Reading a nanobody interface on a sterol carrier-like protein, one substitution at a time

The target is a putative sterol carrier protein from Bacteroidota, and the sequence shown may be one domain of it. Proteins of this family are generally associated with binding lipids.

Target sequence: MTFEELTEKIKSLAAAKGGLGSSIKFATDNGNILIGTDGVVTNADDAADCTISVSMSDLQGLMSGDLNPMTAFMFGKIKVSGDMGVAMKLKDLF

The site studied here combines helical residues (P69, M70, T71, F73, M74, F75, M84, G85, M88 and K91) with loop residues (D49, G65, N68, G82 and D83). Much of it is nonpolar, with four methionines and two phenylalanines. Polar features are fewer: the T71 hydroxyl, the negative charges of D49 and D83, the positive charge of K91, and exposed backbone.

The binder is a nanobody, a single antibody domain that usually meets its target through three loops, CDR1, CDR2 and CDR3. Its residues are numbered sequentially along the chain.

Starting binder sequence: QVQLQESGGGLVQAGGSLRLSCAASGSSIKDAFAGWYRQAPGKQREFVAISAGDRTKYAGSVKGRFTISRDNAKNTVYLQMNSLEPEDTAVYYCNVLRGKDYYWGQGTQVTVSA

The two are predicted to dock like this:
Amino acid sequence: MTFEELTEKIKSLAAAKGGLGSSIKFATDNGNILIGTDGVVTNADDAADCTISVSMSDLQGLMSGDLNPMTAFMFGKIKVSGDMGVAMKLKDLF
Amino acid sequence: QVQLQESGGGLVQAGGSLRLSCAASGSSIKDAFAGWYRQAPGKQREFVAISAGDRTKYAGSVKGRFTISRDNAKNTVYLQMNSLEPEDTAVYYCNVLRGKDYYWGQGTQVTVSA
């Protein structure tokens, strides 16, 4: 899945949910995917309430359910900065 | 459902120690992720420590000072906090992830005076 395809998939998920009430940014090796508080998705490198550093492949694994988010956190496949409570809302998005 | 009750917070001077407890009821937490998070006034909630099975992970700011542990027979998670500093002042929350559901306690206040 390309970065553009992944961004479009995340736009679809965020639109269906209507946002999470907080902003979250995925910082990937191919770029940023920022979900605003209202669910609007951009590729800007702006500040977010929570930033998740993750590879493109691990992000796809999280989205598919092949990678458990807490396992990923325990093993360092994701790094979380900012509001950890926001990061835990990811289960509601995916 | 899992219900969580934190206890053990309070006022302590810098250099002191506290032990937090998180008693779970409803379901066993034996096979769950269980952890501690904190939120200082005007700041975002941050990760402190997490336990899953025999694995643990700590935030860098608390590593070497704090120890997470469990007593599965009591269905309880602990956080031993040593060498406390004023920047450790926060409301501490217990969290359990069982299956796909997160459970939070109401929090316990820890205040560290200089």
């Amino acid at each position: 899945m390309t970065f553009e395809e992944l961004t479009e998939k995340i736009k679809s998920l965020a639109a269906a949910k209507g946002g999470l009430g907080s902003s979250i940014k995925f910082a990937t090796d191919n770029g940023n995917i920022l979900i605003g508080t209202d669910g609007v998705v951009t590729n800007a490198d702006d500040a977010a309430d929570c930033t998740i550093s993750v590879s493109m492949s691990d992000l796809q694994g999280l989205m598919s359910g092949d990678l458990n988010p807490m396992t990923a956190f325990m093993f360092g496949k994701i790094k979380v900065s900012g509001d950890m409570g926001v990061a835990m809302k990811l289960k509601d998005l995916f | 459902q899992v219900q969580l009750q934190e206890s053990g917070g309070g006022l302590v001077q810098a250099g002191g120690s506290l032990r937090l407890s998180c008693a779970a009821s409803g379901s066993s937490i034996k096979d769950a992720f269980a952890g501690w998070y904190r939120q200082a006034p005007g700041k975002q909630r941050e990760f402190v420590a997490i336990s899953a099975g025999d694995r643990t992970k700590y935030a860098g700011s608390v590593k070497g000072r704090f120890t997470i542990s469990r007593d599965n027979a009591k269905n309880t998670v602990y956080l031993q906090m040593n060498s406390l500093e004023p920047e450790d002042t926060a409301v501490y929350y217990c969290n359990v992830l069982r299956g796909k559901d997160y459970y939070w306690g109401q929090g316990t206040q820890v205040t560290v005076s200089a």

All structures and binding outcomes in this document are computed, not measured, and whether any of these designs really binds is unknown. The starting design has no reliably predicted placement on the target, so its contacts cannot be listed. It serves as the first baseline. Each mutant is compared with the baseline of the moment, and replaces it only if it ranks higher.

What happens when K57, a long, positively charged residue in CDR2 of the binder, becomes a short, neutral serine in the mutant K57->S?

Result: The mutant is predicted to bind more weakly, so K57 stays. Neither the baseline nor the mutant has a dependable predicted pose, so there are no contacts to compare. The substitution removes both length and charge, but which of these matters, if either does, cannot be read from the models.

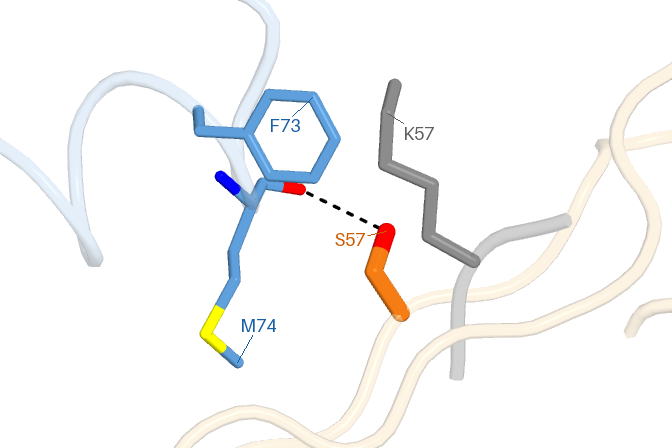
The K57->S substitution, with the old binder side chain in gray, the new one in orange, and target residues F73 and M74 in blue. Here and below, any dashes link polar atoms that lie close in one sampled model; the discussion ignores those that don't recur across predictions.

Next, two loops change together: A52->W + L97->Y. One substitution puts a large aromatic residue in CDR2, the other puts a tyrosine in CDR3. How does the pair fare?

Result: The double mutant is predicted to bind much more tightly and becomes the baseline. The binder now has a readable pose, in which W52 lies against target residues M74 and F75, and Y97 against P69 and M70. A likely reason is that broad aromatic side chains suit this nonpolar surface. The two arrive together, so the gain cannot be divided between them.

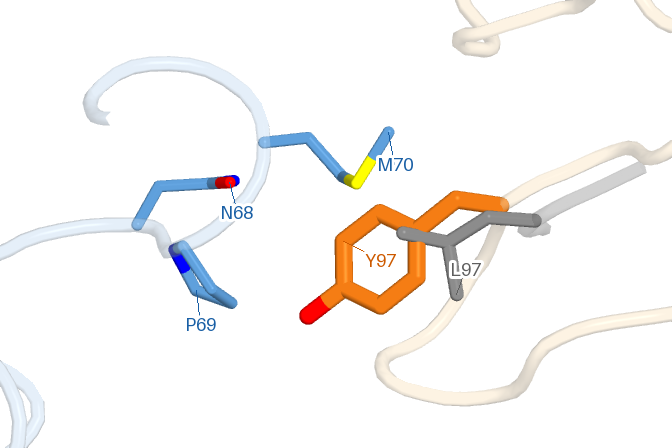
The L97->Y substitution in CDR3, shown with target residues N68, P69 and M70.

Now consider two charge changes in CDR3, Y97->D + D101->R. The first introduces a negative charge, and the second swaps a negative charge for a positive one. Does the baseline tolerate them?

Result: No; this mutant ranks far lower, and the baseline is kept. There, Y97 covers P69 and M70 while D101 forms a salt bridge with K91 of the target. The mutant has no trustworthy pose, so the fate of those contacts is unknown. One inference is that R101 would repel K91, since both are positive, but the pair does not show how much each substitution costs.

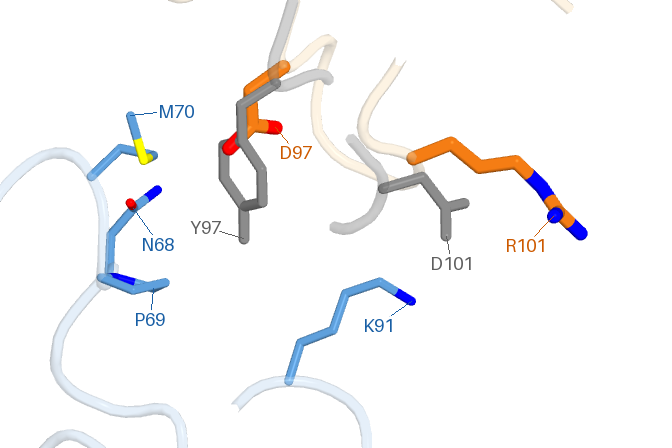
Y97->D + D101->R laid onto the baseline's pose, with target residues N68, P69, M70 and K91.

Y102, also in CDR3, can lose its hydroxyl and keep its ring. What does the mutant Y102->F do?

Result: It is predicted to be neutral, ranking about level with the baseline, which is left unchanged. Both the tyrosine and the phenylalanine rest on M70, M88 and K91 of the target. The inference is that the ring does most of the work here and the hydroxyl adds little.

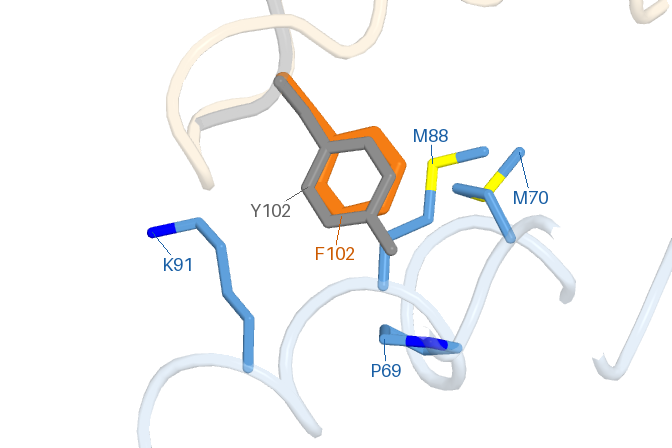
The Y102->F substitution, shown with target residues P69, M70, M88 and K91.

Y97 can also be cut back to a small, uncharged side chain. How does Y97->A compare with the baseline?

Result: The mutant is predicted to bind more weakly, and Y97 is retained. A97 still reaches M70 but no longer P69. Elsewhere, W52 loses its contact with M74 and the salt bridge between D101 and K91 disappears, while the Q44 side chain gains a hydrogen bond to the backbone of D83. The simplest inference is that alanine is too small to cover what the tyrosine ring covers.

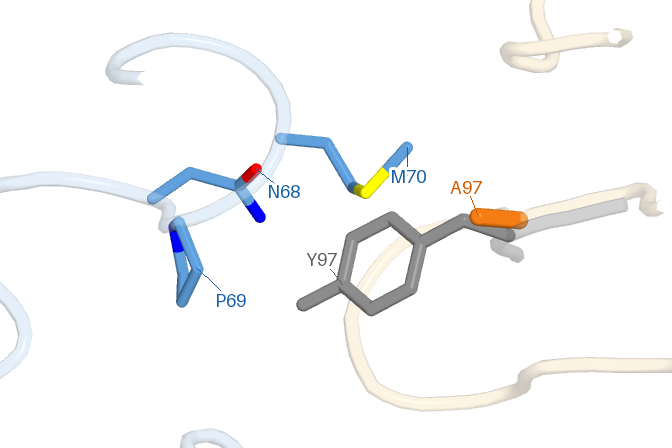
The Y97->A substitution, shown with target residues N68, P69 and M70.

The mutant I50->L + Y97->E joins a subtle change in CDR2, between two nonpolar residues of similar size, to a new negative charge in CDR3. Where does it rank?

Result: Far lower than the baseline, which stays in place. In the baseline, I50 touches M70 and M74, and Y97 touches P69 and M70. The mutant's pose is too uncertain to show what replaces them. A charged glutamate is probably a poor match for nonpolar P69 and M70, though the contribution of I50->L is not separated out.

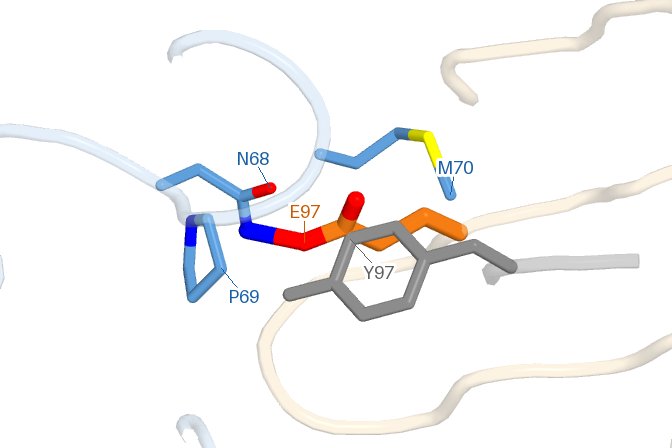
The Y97->E substitution, shown with target residues N68, P69 and M70.

What if Y102 loses its side chain altogether, as in Y102->G?

Result: This is predicted to be deleterious, and the baseline holds. Y102 lies on M70, M88 and K91, whereas G102 keeps only a marginal contact with K91. The W52 contact with M74 and the D101 salt bridge with K91 are lost too, and a new hydrogen bond from the Q44 side chain to the D83 backbone does not make up for it in the ranking. Glycine has no side chain with which to cover the methionines, which is the likely problem.

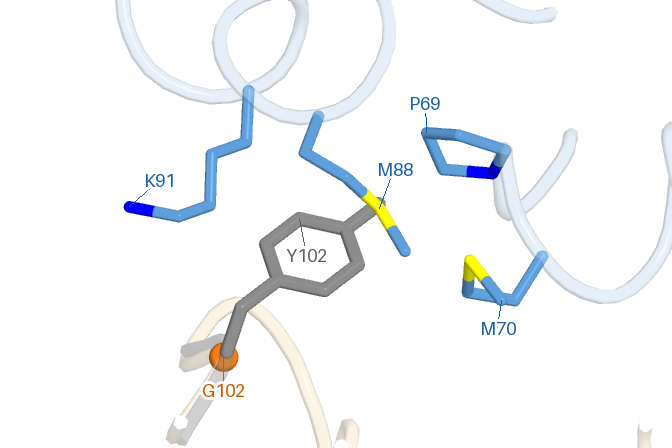
The Y102->G substitution, shown with target residues P69, M70, M88 and K91.

In CDR1, F33->H exchanges a purely nonpolar ring for a smaller one that can form hydrogen bonds. Is that a good trade?

Result: Yes, according to the prediction: the mutant ranks higher and becomes the baseline. H33 keeps the contacts F33 had with M70, T71 and M74, and adds two hydrogen bonds, one to the backbone of T71 and one to T71's side chain. W52 also gains a contact with T71. The inference is that a polar ring can serve the nonpolar surface and the threonine at once.

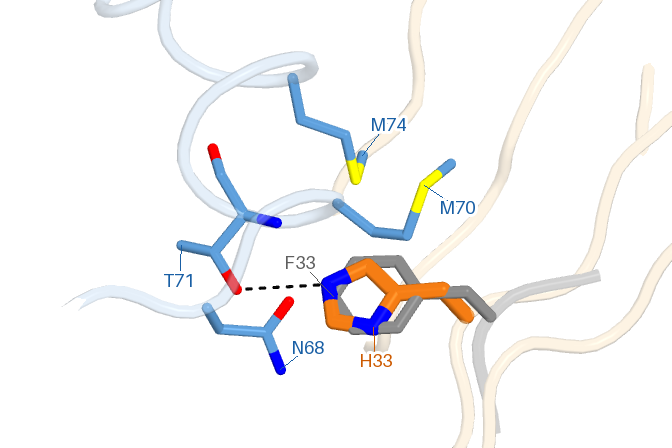
The F33->H substitution, shown with target residues N68, M70, T71 and M74.

With H33 in the baseline, what does the double mutant H33->L + W52->Y do, changing CDR1 and CDR2 together?

Result: It is predicted to bind much more weakly, and the baseline remains. L33 touches only M70 and has neither hydrogen bond to T71. Y52 still meets M74 and F75 but not T71. Y97 loses P69 and M70, and Q44 loses G82, while Y102 gains a hydrogen bond to N68. Leucine cannot replace the side-chain hydrogen bonds of histidine, a plausible part of the cost; the share due to W52->Y is unknown.

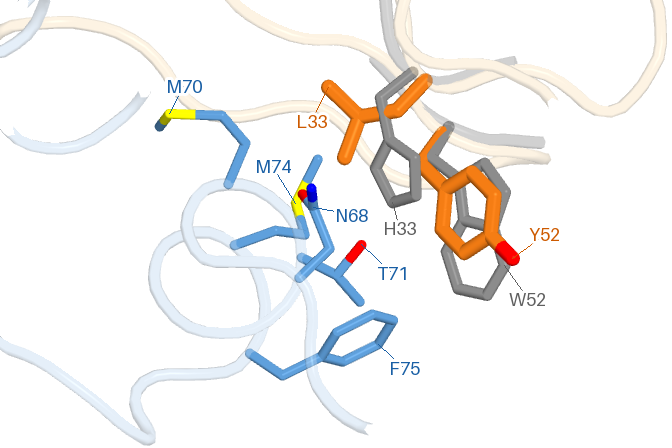
H33->L + W52->Y, shown with target residues N68, M70, T71, M74 and F75.

The CDR1 half of that pair can be tested alone. How does H33->L rank by itself?

Result: Still far lower than the baseline, so H33 is kept. Once more L33 reaches only M70, and both hydrogen bonds to T71 are gone. W52 loses M74 and Y97 loses P69; new contacts between I50 and F73, and a hydrogen bond from Y97 to N68, do not offset this in the ranking. H33->L is therefore enough for a large predicted loss, probably because leucine offers neither a ring nor a polar group.

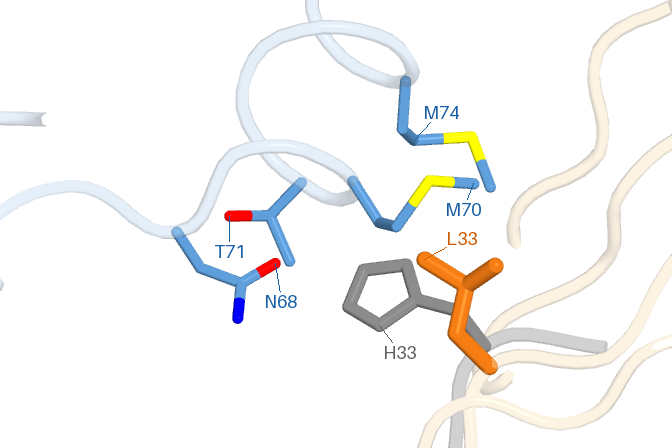
The H33->L substitution, shown with target residues N68, M70, T71 and M74.

Back in CDR3, Y102->P puts a compact, rigid residue in place of the tyrosine. What follows?

Result: The mutant ranks far lower, and Y102 stays. P102 still touches M88 and K91 but loses M70. That one lost contact hardly explains so large a drop. Proline restricts the backbone, which may disturb the loop, but the contacts do not show this directly.

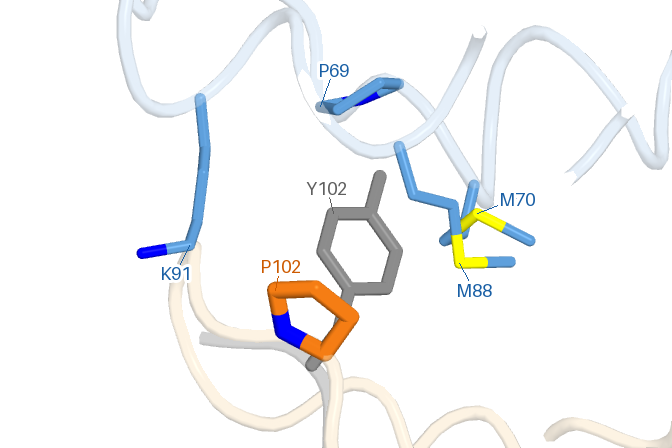
The Y102->P substitution, shown with target residues P69, M70, M88 and K91.

Can tyrosine, which is both aromatic and polar, stand in for H33? The mutant H33->Y + T56->M asks this while also changing a CDR2 residue.

Result: The pair is predicted to bind more weakly and is not carried forward. Y33 keeps M70, T71 and M74 and the hydrogen bond to the T71 side chain, but loses the one to the T71 backbone. W52 gives up T71. T56 has only a slight contact with M74, and M56 has no lasting one. The missing hydrogen bond may contribute, but T56->M could too.

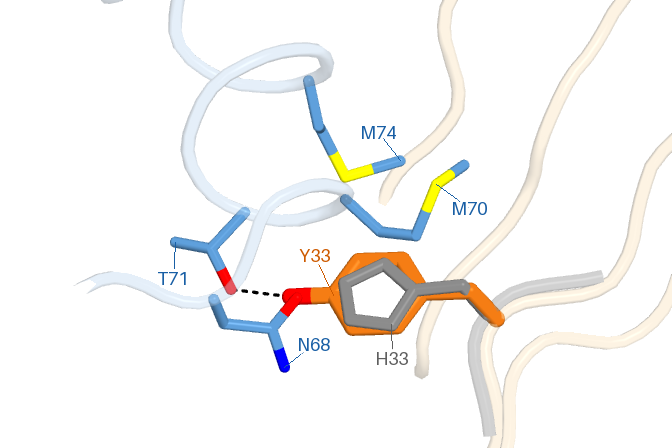
The H33->Y substitution, shown with target residues N68, M70, T71 and M74.

Since K91 is positively charged, would a negative charge nearby at position 102 help, as in Y102->D?

Result: It is predicted to be strongly deleterious, and the baseline is unchanged. The contacts of Y102 with M70, M88 and K91 cannot be traced in the mutant, whose pose is unreliable. The inference is that a small, charged side chain is a poor substitute for a ring beside two methionines, even with a lysine close by.

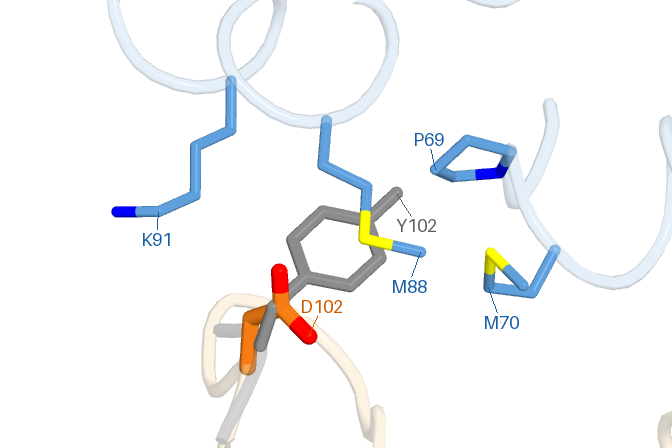
Y102->D laid onto the baseline's pose, with target residues P69, M70, M88 and K91.

The mutant R55->S + N95->I shortens a charged CDR2 residue and makes a polar CDR3 residue nonpolar. What is the effect?

Result: It ranks far lower than the baseline, which keeps R55 and N95. Yet position 55 still touches F75 and position 95 still touches M88. The recorded loss is a backbone-to-backbone hydrogen bond between R45 of the binder and M84 of the target. The contacts do not fully account for such a large effect, nor do they say which substitution is responsible.

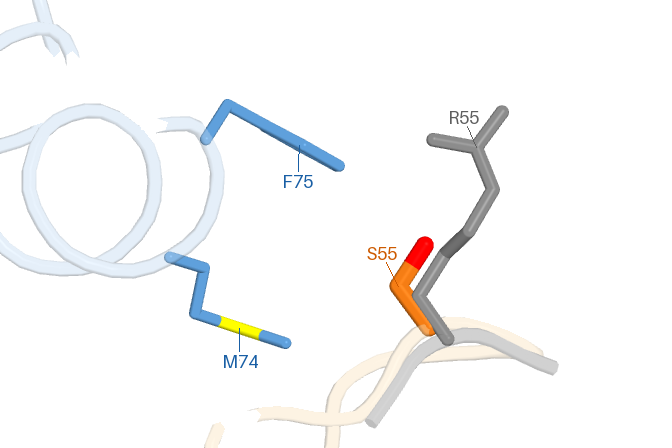
The R55->S substitution, shown with target residues M74 and F75.

Serine at position 102 keeps a hydroxyl but has no ring. How does Y102->S fare?

Result: It is predicted to bind more weakly, and Y102 is retained. S102 touches only K91, having lost M70 and M88. Y37 and N95 also lose M88, and the D101 salt bridge with K91 goes. Q44 gains a hydrogen bond to the D83 backbone and R45 a contact with G85. Serine is probably too small and too polar to cover the methionines.

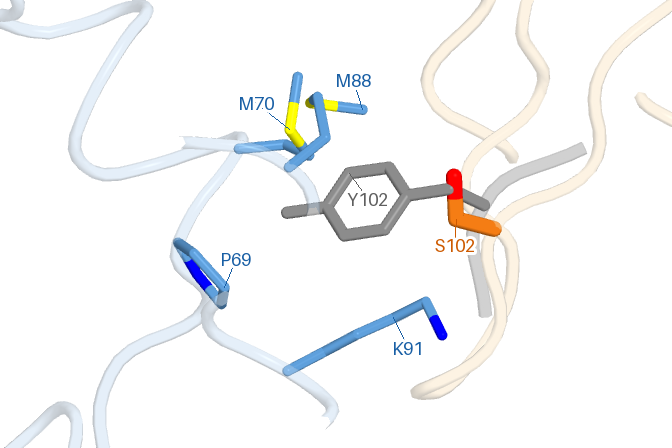
The Y102->S substitution, shown with target residues P69, M70, M88 and K91.

Next, H33->F + Y102->H makes CDR1 less polar and CDR3 more so, with a ring at both positions throughout. Is the exchange favorable?

Result: No, the mutant is predicted to be deleterious, and the baseline stands. F33 keeps M70, T71 and M74 but loses both hydrogen bonds to T71. H102 keeps M70 and M88 but loses K91. N95 drops M88 and Y97 drops P69, while Q44 gains a hydrogen bond to the D83 backbone. Phenylalanine's lack of polar groups fits the loss at T71, but the two substitutions are not separated.

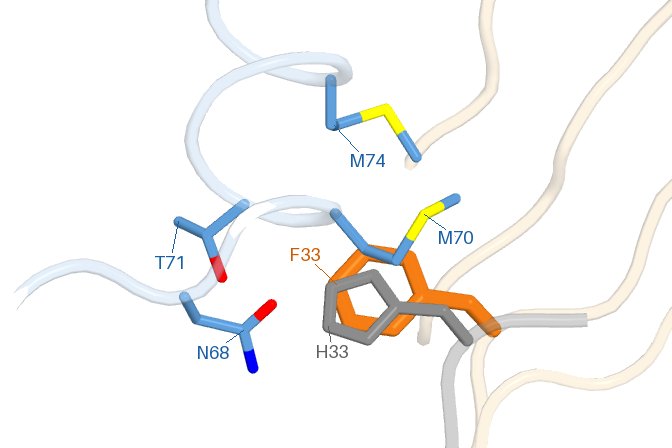
The H33->F substitution, shown with target residues N68, M70, T71 and M74.

What does D101 contribute on its own? The mutant D101->G removes its side chain and its charge, and changes nothing else.

Result: This mutant is predicted to bind much more weakly, so D101 stays. In the baseline D101 forms a salt bridge with K91, and glycine cannot, which is the likely reason for at least part of the loss. The mutant's pose is not dependable, so any wider change is hidden.

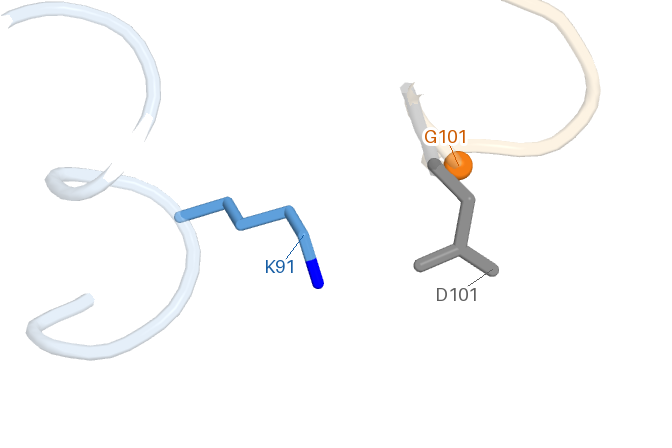
D101->G laid onto the baseline's pose, with target residue K91.

In CDR2, R55->Y replaces a long, charged side chain with an aromatic one. Which does the model prefer?

Result: Tyrosine: the mutant ranks higher and becomes the baseline. R55 contacts F75 alone, while Y55 contacts both M74 and F75. W52 loses its contact with T71, evidently a tolerable price in the prediction. An aromatic ring probably suits this nonpolar pair better than a charged side chain does.

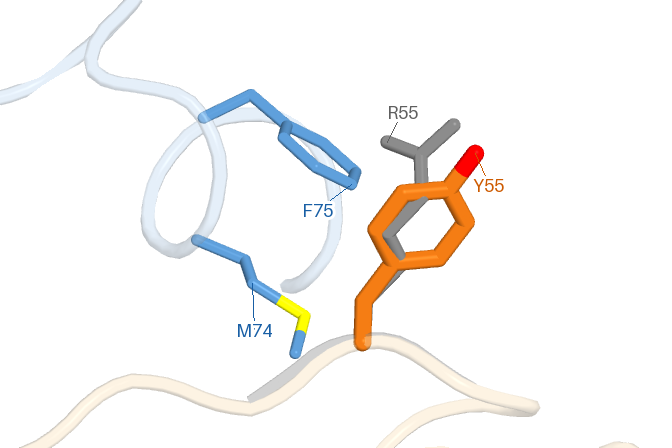
The R55->Y substitution, shown with target residues M74 and F75.

Finally, S51->Y + N95->H enlarges one residue in CDR2 and another in CDR3. Does the added bulk help?

Result: The pair is predicted to bind far more weakly, and the baseline is kept. Y51 makes no more of M74 than S51 did, with only a slight contact in each case. H95 keeps M88 and even adds M70. The recorded loss is a hydrogen bond from the R45 backbone to D83. That seems too little to explain the size of the drop, and the substitution at fault is not identified.

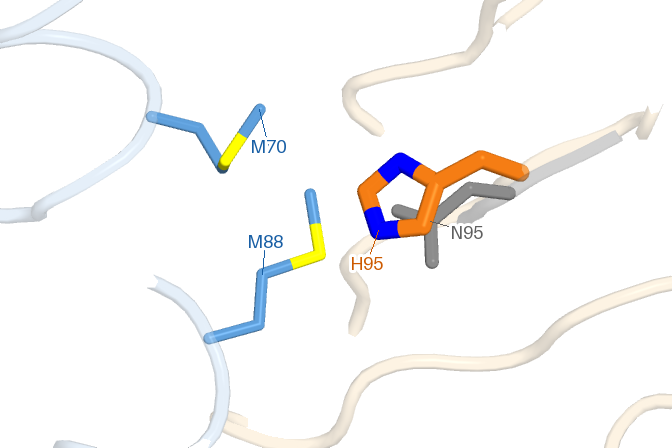
The N95->H substitution, shown with target residues M70 and M88.

The best design overall is therefore the baseline that carries F33->H, A52->W, R55->Y and L97->Y. It is predicted to bind far more tightly than the starting design, and its modelled interface is confident.

Final binder sequence: QVQLQESGGGLVQAGGSLRLSCAASGSSIKDAHAGWYRQAPGKQREFVAISWGDYTKYAGSVKGRFTISRDNAKNTVYLQMNSLEPEDTAVYYCNVYRGKDYYWGQGTQVTVSA

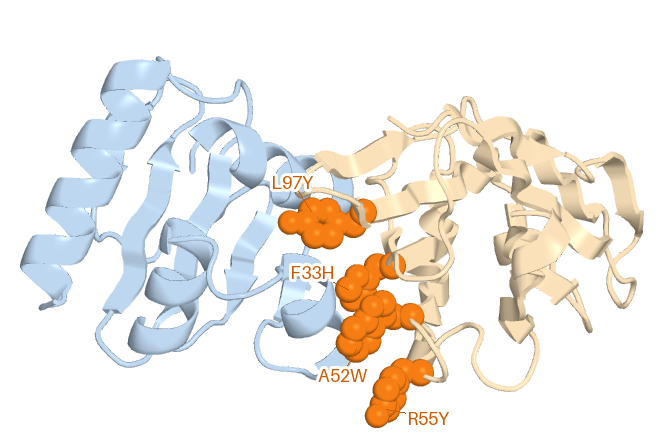
The whole final complex, with the target in pale blue, the binder in pale orange, and the side chains that differ from the start as orange spheres.

What does this target want from a binder? The predictions favor aromatic side chains over its nonpolar surface. W52 and Y55 cover M74 and F75, Y97 covers N68, P69 and M70, and Y102 covers M70, M88 and K91. At 102 the ring matters more than the hydroxyl: phenylalanine is predicted to be neutral, whereas glycine, serine, proline and aspartate all rank lower. At 97 alanine is predicted to be too small, and both mutants with an acid there rank far lower, though each carried a second substitution. The tryptophan at 52 was never tested apart from other changes, so its own value is unproven.

Polar groups are favored where they have a partner. Position 33 calls for a ring that can also form hydrogen bonds: histidine meets M70 and T71 and bonds to T71 twice, and it outranks phenylalanine, while leucine is strongly disfavored. Position 101 needs a negative charge facing K91. Framework residues help as well, with the Q44 side chain bonding to the backbone of D49 and the R45 backbone bonding to D83 and M84.

Some positions are best left alone until tested singly. N95 touches M88, and both mutants that changed it rank far lower, but always alongside another substitution. I50, S51 and T56 are equally unresolved. K57 touches F73 and M74 in the final model, and its replacement by serine ranked lower in the starting design. Above all, the predictions advise against small residues, proline or acid at 102, leucine at 33, and loss of the charge at 101.